# Mutating a minibinder against a Planctomycetota protein

The target is a glycosyl hydrolase family 2 sugar binding domain-containing protein from Planctomycetota, or possibly one domain of it.

Target sequence: MDRHRIYLRQPWIVSESREGKILQRRFHTPSGLTDRSRVWLILESVPAPADVQLNGRMISLEENRPNGGDQSVYRADITDLLDTSSNLVIIRFHFREASSQFGSVRKGSEELPGVGGKVYLEIWET

Starting binder sequence: NNASQYYVSAEDYILWDIRRFERRLAEEKLSGKERKNIESKLSKLKALYADLMAKIKGLTDEQRYQYYQQGQAIVAQ

Predicted structure:
Amino acid sequence: MDRHRIYLRQPWIVSESREGKILQRRFHTPSGLTDRSRVWLILESVPAPADVQLNGRMISLEENRPNGGDQSVYRADITDLLDTSSNLVIIRFHFREASSQFGSVRKGSEELPGVGGKVYLEIWET
Amino acid sequence: NNASQYYVSAEDYILWDIRRFERRLAEEKLSGKERKNIESKLSKLKALYADLMAKIKGLTDEQRYQYYQQGQAIVAQ
């Protein structure tokens, strides 16, 4: 049972407002998905997102805290929300005072700019 | 700009295609023609993956990003 990850690396398009940061990225639908395929969107080690949209639809995320740590994993099954080819994901974050991850993360193509953490697809086959 | 986002993830997408074709060969009932077609695609994908991984070996994520952007600009010309 193997899971496959597709990291949504840089570049992310960053917009800022008084109420937070908005990050946008396109990604291609993986080839060869079947009725036995599930695709999960995973946000790992990010601040709690205010909202997430995929292709203009608001999506609900499950929050998990593996091993009871401070790191949260937010995830959603997006299989039925994927377009046939190109997808647009939009993540909005609240403005936060404890934003060391916002201000300290400058490098790494897999890290969200200004926010830290990672976003990736995880594909499951049954 | 959309194409560059795909290129930065290219190795993950290539590896996905390799893995899914390998699963098809192992698990599906395939005609001799279908099997040969998939084997041909796998050979090309593995060569492409090896070439890409050799080109980005030892690069940081930032260097890989810059590398992919330079490659995109060259192809666009």

All structures and affinity changes here are computed predictions, with no measurements behind them.

## 1. Arg19→Leu

Binder Arg19, in helix 1, packs against and hydrogen-bonds to target His4. With leucine, predicted affinity decreases sharply. No reliable binding mode emerges, perhaps because leucine lacks arginine's reach and hydrogen-bond donors.

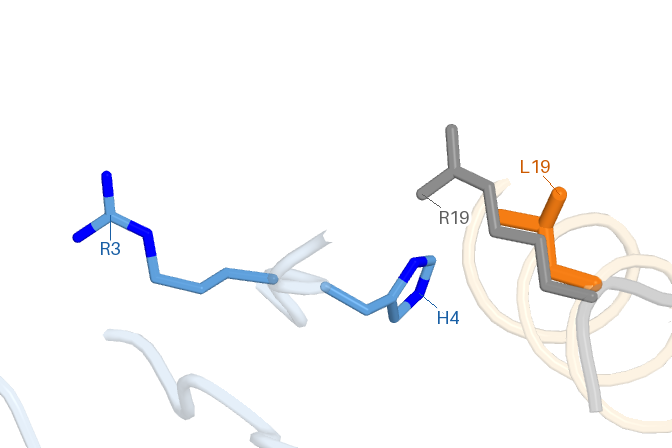
Arg19→Leu overlaid on the parent's pose near target Arg3 and His4, with the old side chain gray, the new one orange and target residues blue. Here and below, any dashes link polar atoms that lie close in one sampled model; only those that persist from model to model count as bonds in the text.

## 2. Asp12→Ala

In helix 1, Asp12 forms a salt bridge with target Arg9, contacts Ile6, and makes backbone-involving hydrogen bonds with His4 and Tyr7. Predicted affinity decreases steeply. The variant's placement is uncertain, but losing the carboxylate plausibly dismantles this polar anchor.

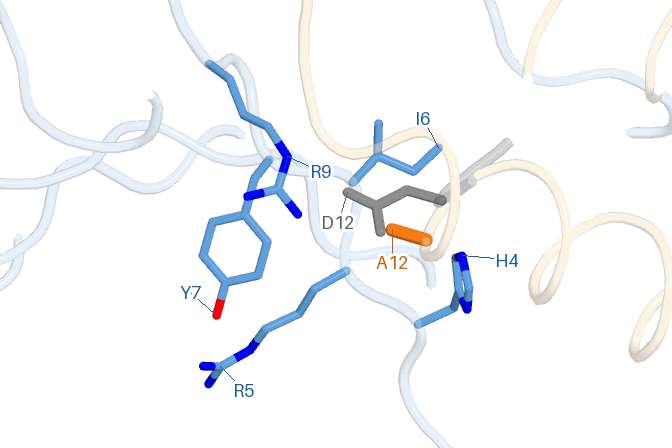
Asp12→Ala overlaid near target His4, Ile6, Tyr7 and Arg9.

## 3. Trp16→His

Trp16, one helical turn along, rests against target His4, Pro30, Ile123 and Glu125 and hydrogen-bonds to the Ser31 backbone. The mutation brings a large decrease in predicted affinity. The binder shifts, and histidine keeps the hydrogen bond but packs only against target His4 and Ile123. Its ring is probably too small for this patch.

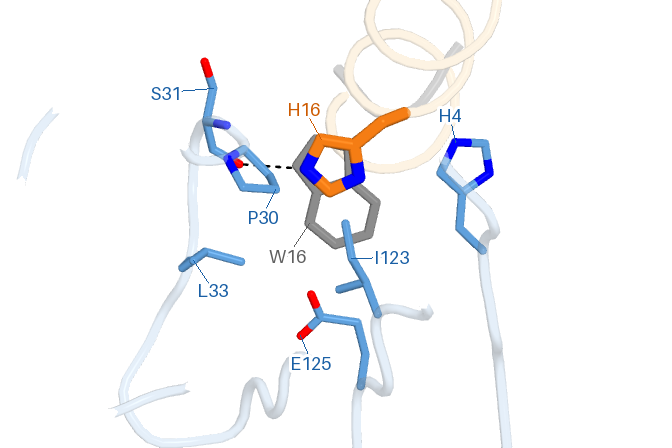
Trp16→His with target His4, Pro30, Ser31, Ile123 and Glu125.

## 4. Tyr13→Met

Tyr13 of helix 1 lies against target Ile6, His28 and Pro30, hydrogen-bonding to the His28 backbone. Predicted affinity decreases greatly, and no dependable pose is found. Methionine is hydrophobic, but likely cannot replace a flat ring with a polar tip.

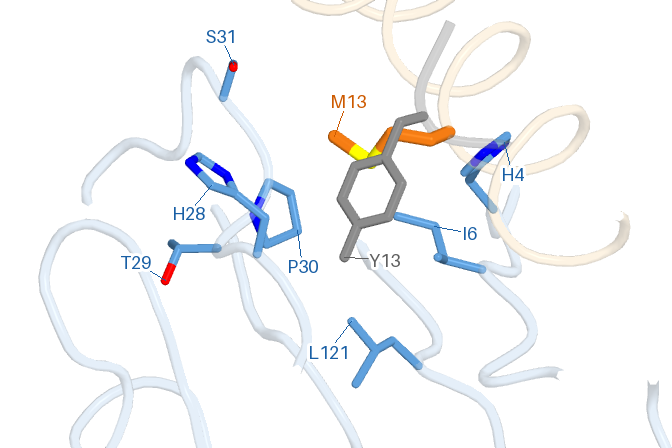
Tyr13→Met overlaid near target Ile6, His28 and Pro30.

## 5. Arg20→Tyr

Arg20, also in helix 1, leans on the target loop at Ser31 and Gly32. Tyrosine decreases predicted affinity sharply. It retains the Gly32 contact, while binder Asp17 gains a hydrogen bond to target Ser31. These small changes do not explain the loss, though a rigid ring may fit poorly here.

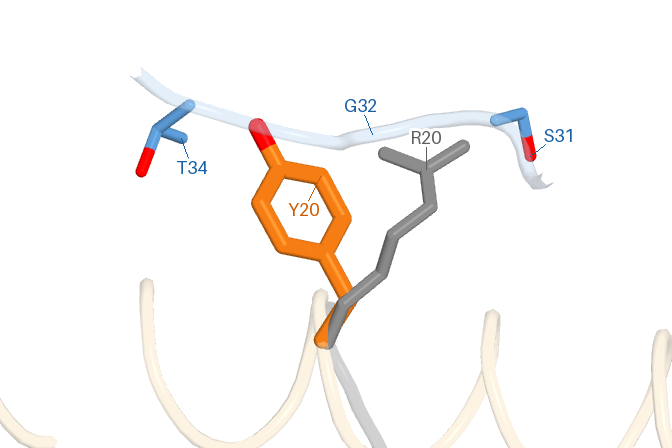
Arg20→Tyr with target Ser31, Gly32 and Thr34.

## 6. Tyr13→Phe

This mutation removes just the hydroxyl from Tyr13, which packs against target Ile6, His28 and Pro30 and bonds to the His28 backbone. Predicted affinity decreases steeply. The complex cannot be modelled convincingly, suggesting that the ring alone is insufficient.

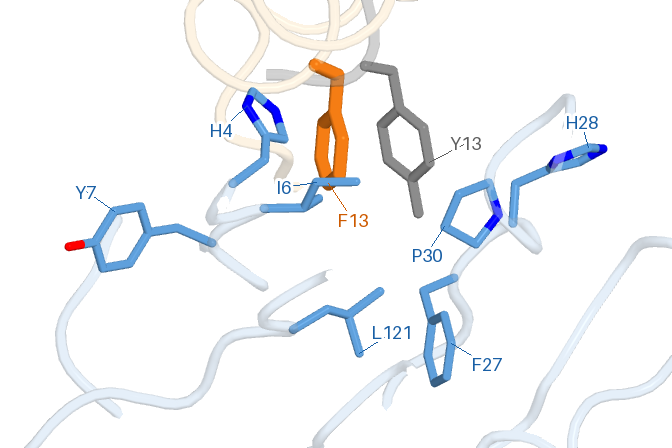
Tyr13→Phe overlaid near target Ile6, His28 and Pro30.

## 7. Asp17→Glu

Asp17 in helix 1 only grazes target Ser31. With the longer acid, predicted affinity decreases greatly. No trustworthy pose results, and so faint an original contact offers no clear explanation.

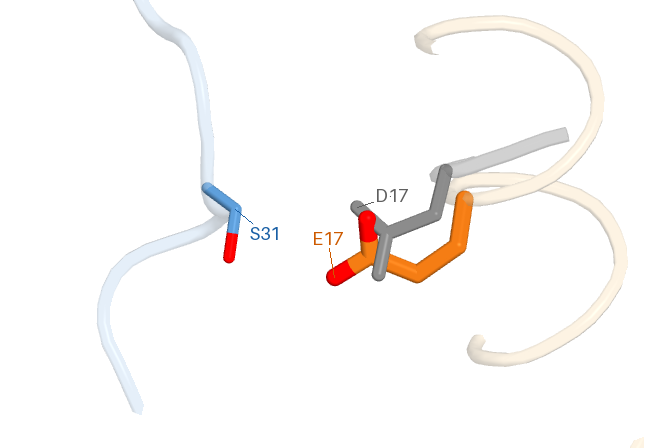
Asp17→Glu overlaid near target Ser31.

## 8. Arg20→Met

Methionine replaces the arginine lying against target Ser31 and Gly32. Predicted affinity increases, and this variant becomes the parent sequence. Met20 merely brushes target Gly32. In helix 3, binder Tyr68 gains packing against target His28, while binder Asp61 and Tyr65 lose contact with target Ser109 and Pro11, respectively. Given tyrosine's result, a slim, flexible, neutral side chain may let the binder settle better.

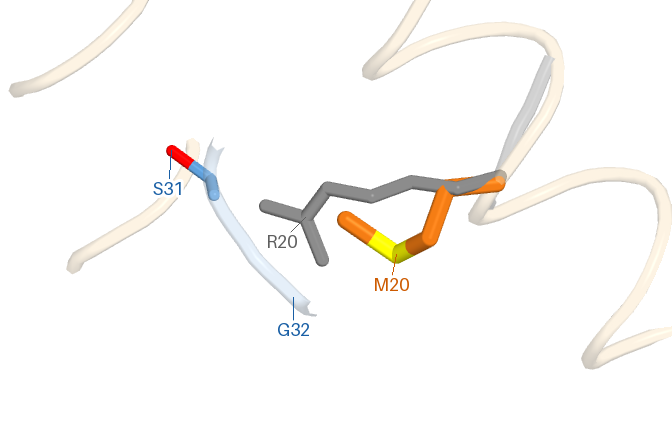
Arg20→Met with target Ser31 and Gly32.

## 9. Asp12→Phe

Asp12 engages target His4, Ile6, Tyr7 and Arg9. An aromatic replacement causes a large decrease in predicted affinity. As with alanine, the pose is unresolved, so hydrophobic bulk apparently cannot substitute for the carboxylate.

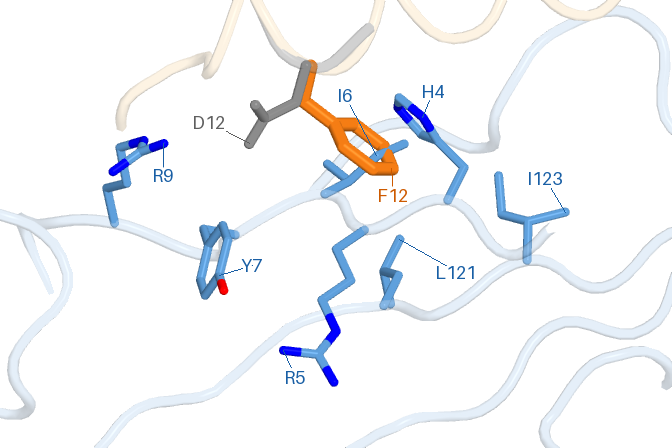
Asp12→Phe overlaid near target His4, Ile6, Tyr7 and Arg9.

## 10. Tyr68→Thr

Tyr68 in helix 3 now packs against target His28. Predicted affinity decreases sharply with threonine. The shorter residue makes no lasting contact, and binder Leu15 and Arg19 both leave target His4, with Arg19 bonding to the target's Arg3 backbone instead. The ring may help position the whole binder.

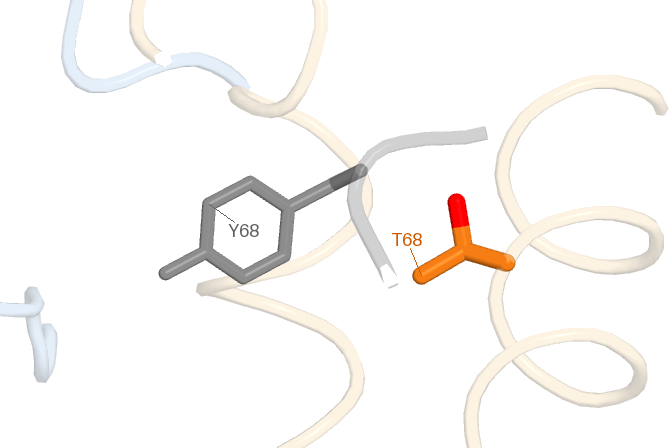
Tyr68→Thr, with the parent binder overlaid on the new pose.

## 11. Tyr68→Asn

Here an amide replaces the ring that meets target His28. The decrease in predicted affinity is large. The binder moves, Asn68 just skims target Arg9 and Gln10, and binder Leu15 and Arg19 again lose target His4. Small polar residues seem unable to supply tyrosine's packing.

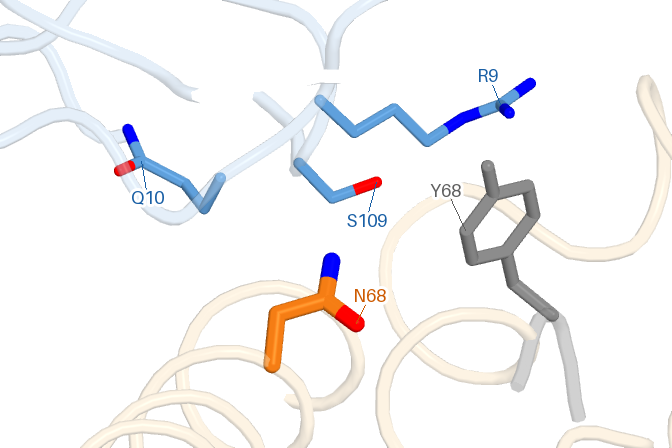
Tyr68→Asn near target Arg9, Gln10 and Ser109, with the parent binder overlaid on the new pose.

## 12. Ser9→Asp

Ser9, in the loop before helix 1, hydrogen-bonds to the backbone of target Tyr7. Aspartate increases predicted affinity, so the parent sequence now carries Asp9 and Met20. Asp9 forms salt bridges with target Arg9 and Arg25 and hydrogen-bonds to that Arg9's backbone. Complementing these positive charges probably accounts for the gain.

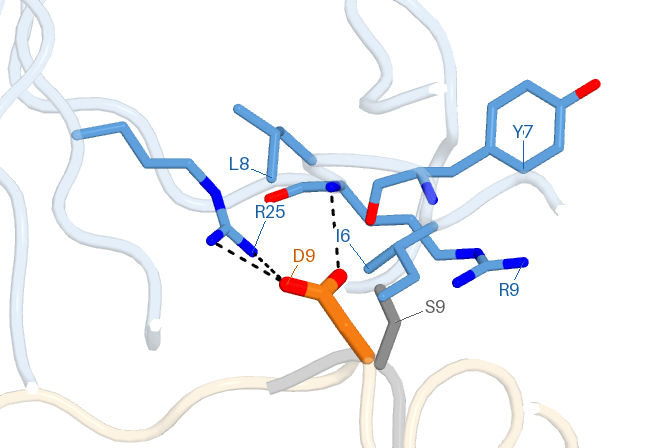
Ser9→Asp with target Tyr7, Arg9 and Arg25.

## 13. Val75→Pro

Val75, near the end of helix 3, lightly touches target Ser31. Predicted affinity decreases steeply. Proline makes no persistent contact, and the binder shifts, losing Tyr68's packing against target His28 and Arg19's hydrogen bond to target His4. Proline lacks a backbone NH and may distort the helix.

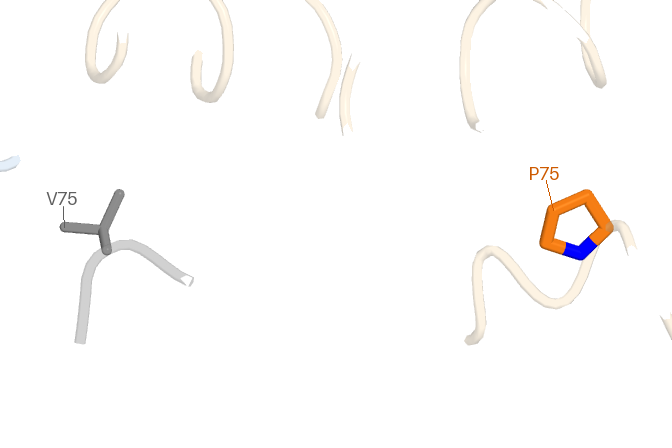
Val75→Pro, with the parent binder overlaid on the new pose.

## 14. Trp16→Tyr

Trp16 spans target His4, Pro30, Ile123 and Glu125 and bonds to the Ser31 backbone. Predicted affinity is essentially unchanged, and the parent sequence keeps tryptophan. Tyrosine packs against target His4, Pro30, Gly32, Leu33 and Ile123 and hydrogen-bonds to Glu125. Unlike histidine, it appears large enough to cover the patch.

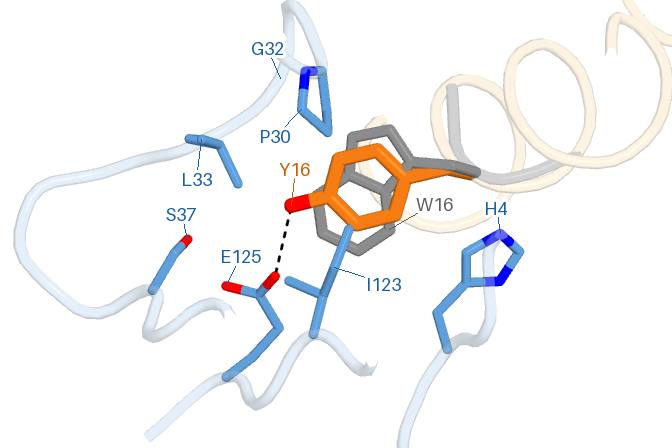
Trp16→Tyr with target His4, Pro30, Gly32, Leu33, Ile123 and Glu125.

## 15. Tyr13→Phe

In the current parent sequence, Tyr13 contacts target Ile6 and His28 and still bonds to the His28 backbone. Predicted affinity decreases, though less severely than in variant 6. Phenylalanine keeps the packing and adds target Pro30, but loses the hydrogen bond, which again points to the hydroxyl's value.

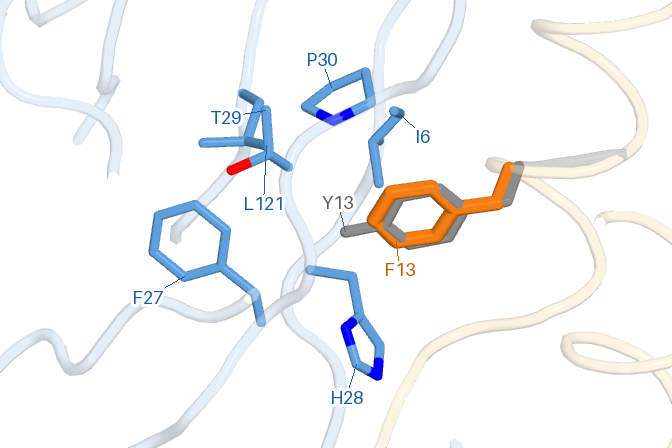
Tyr13→Phe with target Ile6, His28 and Pro30.

## 16. Asp61→Asn

Asp61 in helix 3 now forms a salt bridge with target Lys107. The neutral amide leaves predicted affinity about level and is not kept. Asn61 loses the bridge and only brushes target Pro11, implying that this charge pair contributes little.

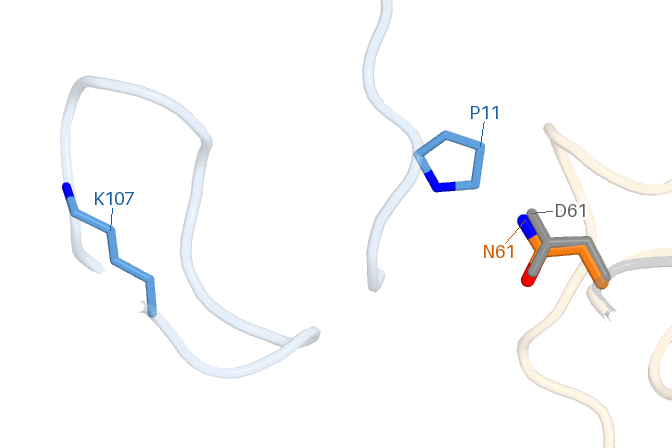
Asp61→Asn with target Pro11 and Lys107.

## 17. Asp61→Glu

This mutation lengthens the acid paired with target Lys107. Predicted affinity holds steady, so aspartate stays. Glutamate rests against the lysine without a salt bridge, further suggesting that the bridge is dispensable.

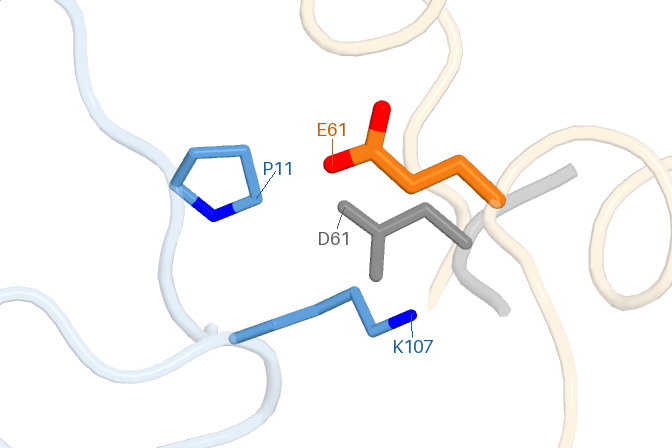
Asp61→Glu with target Pro11 and Lys107.

## 18. Asp12→Ile

Asp12 still links target His4, Ile6, Tyr7 and Arg9. With isoleucine, predicted affinity decreases sharply, and no credible pose is obtained. Small, aromatic and branched nonpolar replacements all fare alike, consistent with a need for the carboxylate.

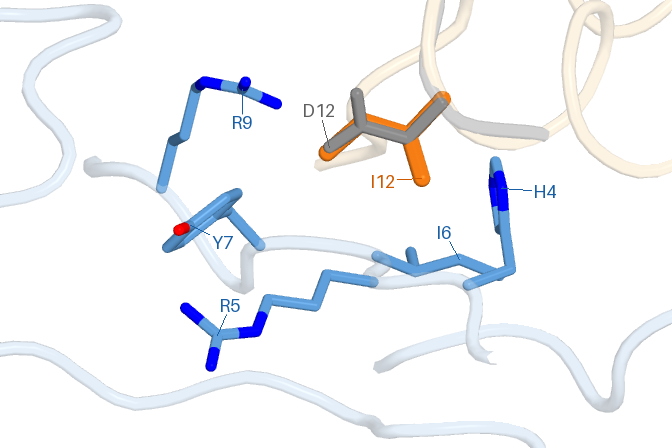
Asp12→Ile overlaid near target His4, Ile6, Tyr7 and Arg9.

## 19. Arg19→Tyr

Arg19 retains its packing and hydrogen bond with target His4. Tyrosine decreases predicted affinity. It only grazes target Asp2, and binder Leu15 also loses target His4. New contacts from binder Tyr7 to target Arg25 and from binder Met20 to target Gly32 apparently do not compensate. Arginine's flexible reach seems better suited than either leucine or tyrosine.

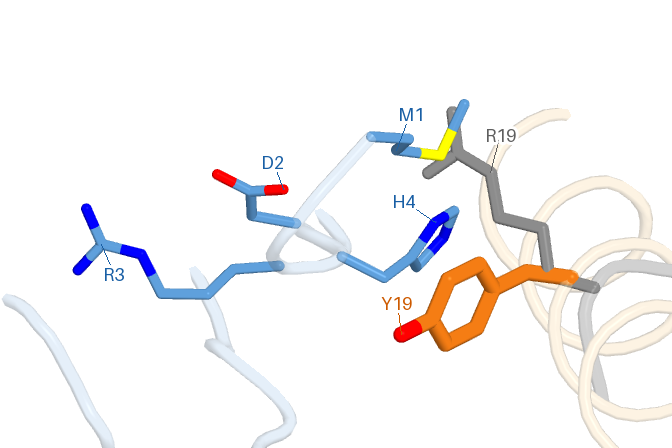
Arg19→Tyr with target Asp2, Arg3 and His4.

## What this target wants from a binder

The best design carries Ser9→Asp + Arg20→Met. Its predicted affinity is far higher than the starting binder's, and its interface is modelled with confidence.

Final binder sequence: NNASQYYVDAEDYILWDIRMFERRLAEEKLSGKERKNIESKLSKLKALYADLMAKIKGLTDEQRYQYYQQGQAIVAQ

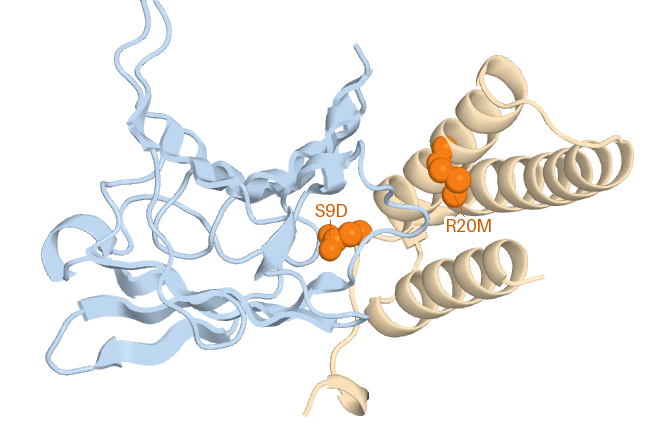
The final complex, with the target pale blue, the binder pale orange and the mutated side chains as orange spheres.

The predictions favor acids at binder positions 9 and 12. Both pair with target Arg9, and Asp9 also reaches target Arg25. Binder Glu11 pairs with the same Arg9, though its contribution is untested.

They also favor large aromatics: tyrosine at binder position 13, hydroxyl included, against target Ile6 and His28; tryptophan or tyrosine at 16, over target His4, Pro30 and Ile123; and tyrosine at 68, against target His28. Binder Tyr7 and Tyr65 contact that histidine too, but are untested.

Arginine is preferred at binder position 19, beside target His4, and methionine at 20. Position 61 tolerates aspartate, asparagine or glutamate. The models argue against nonpolar residues at 12, shrinking the aromatics to small side chains, tyrosine at 20, glutamate at 17 and proline at 75. Those last two show that even a position with little target contact can matter greatly to predicted affinity.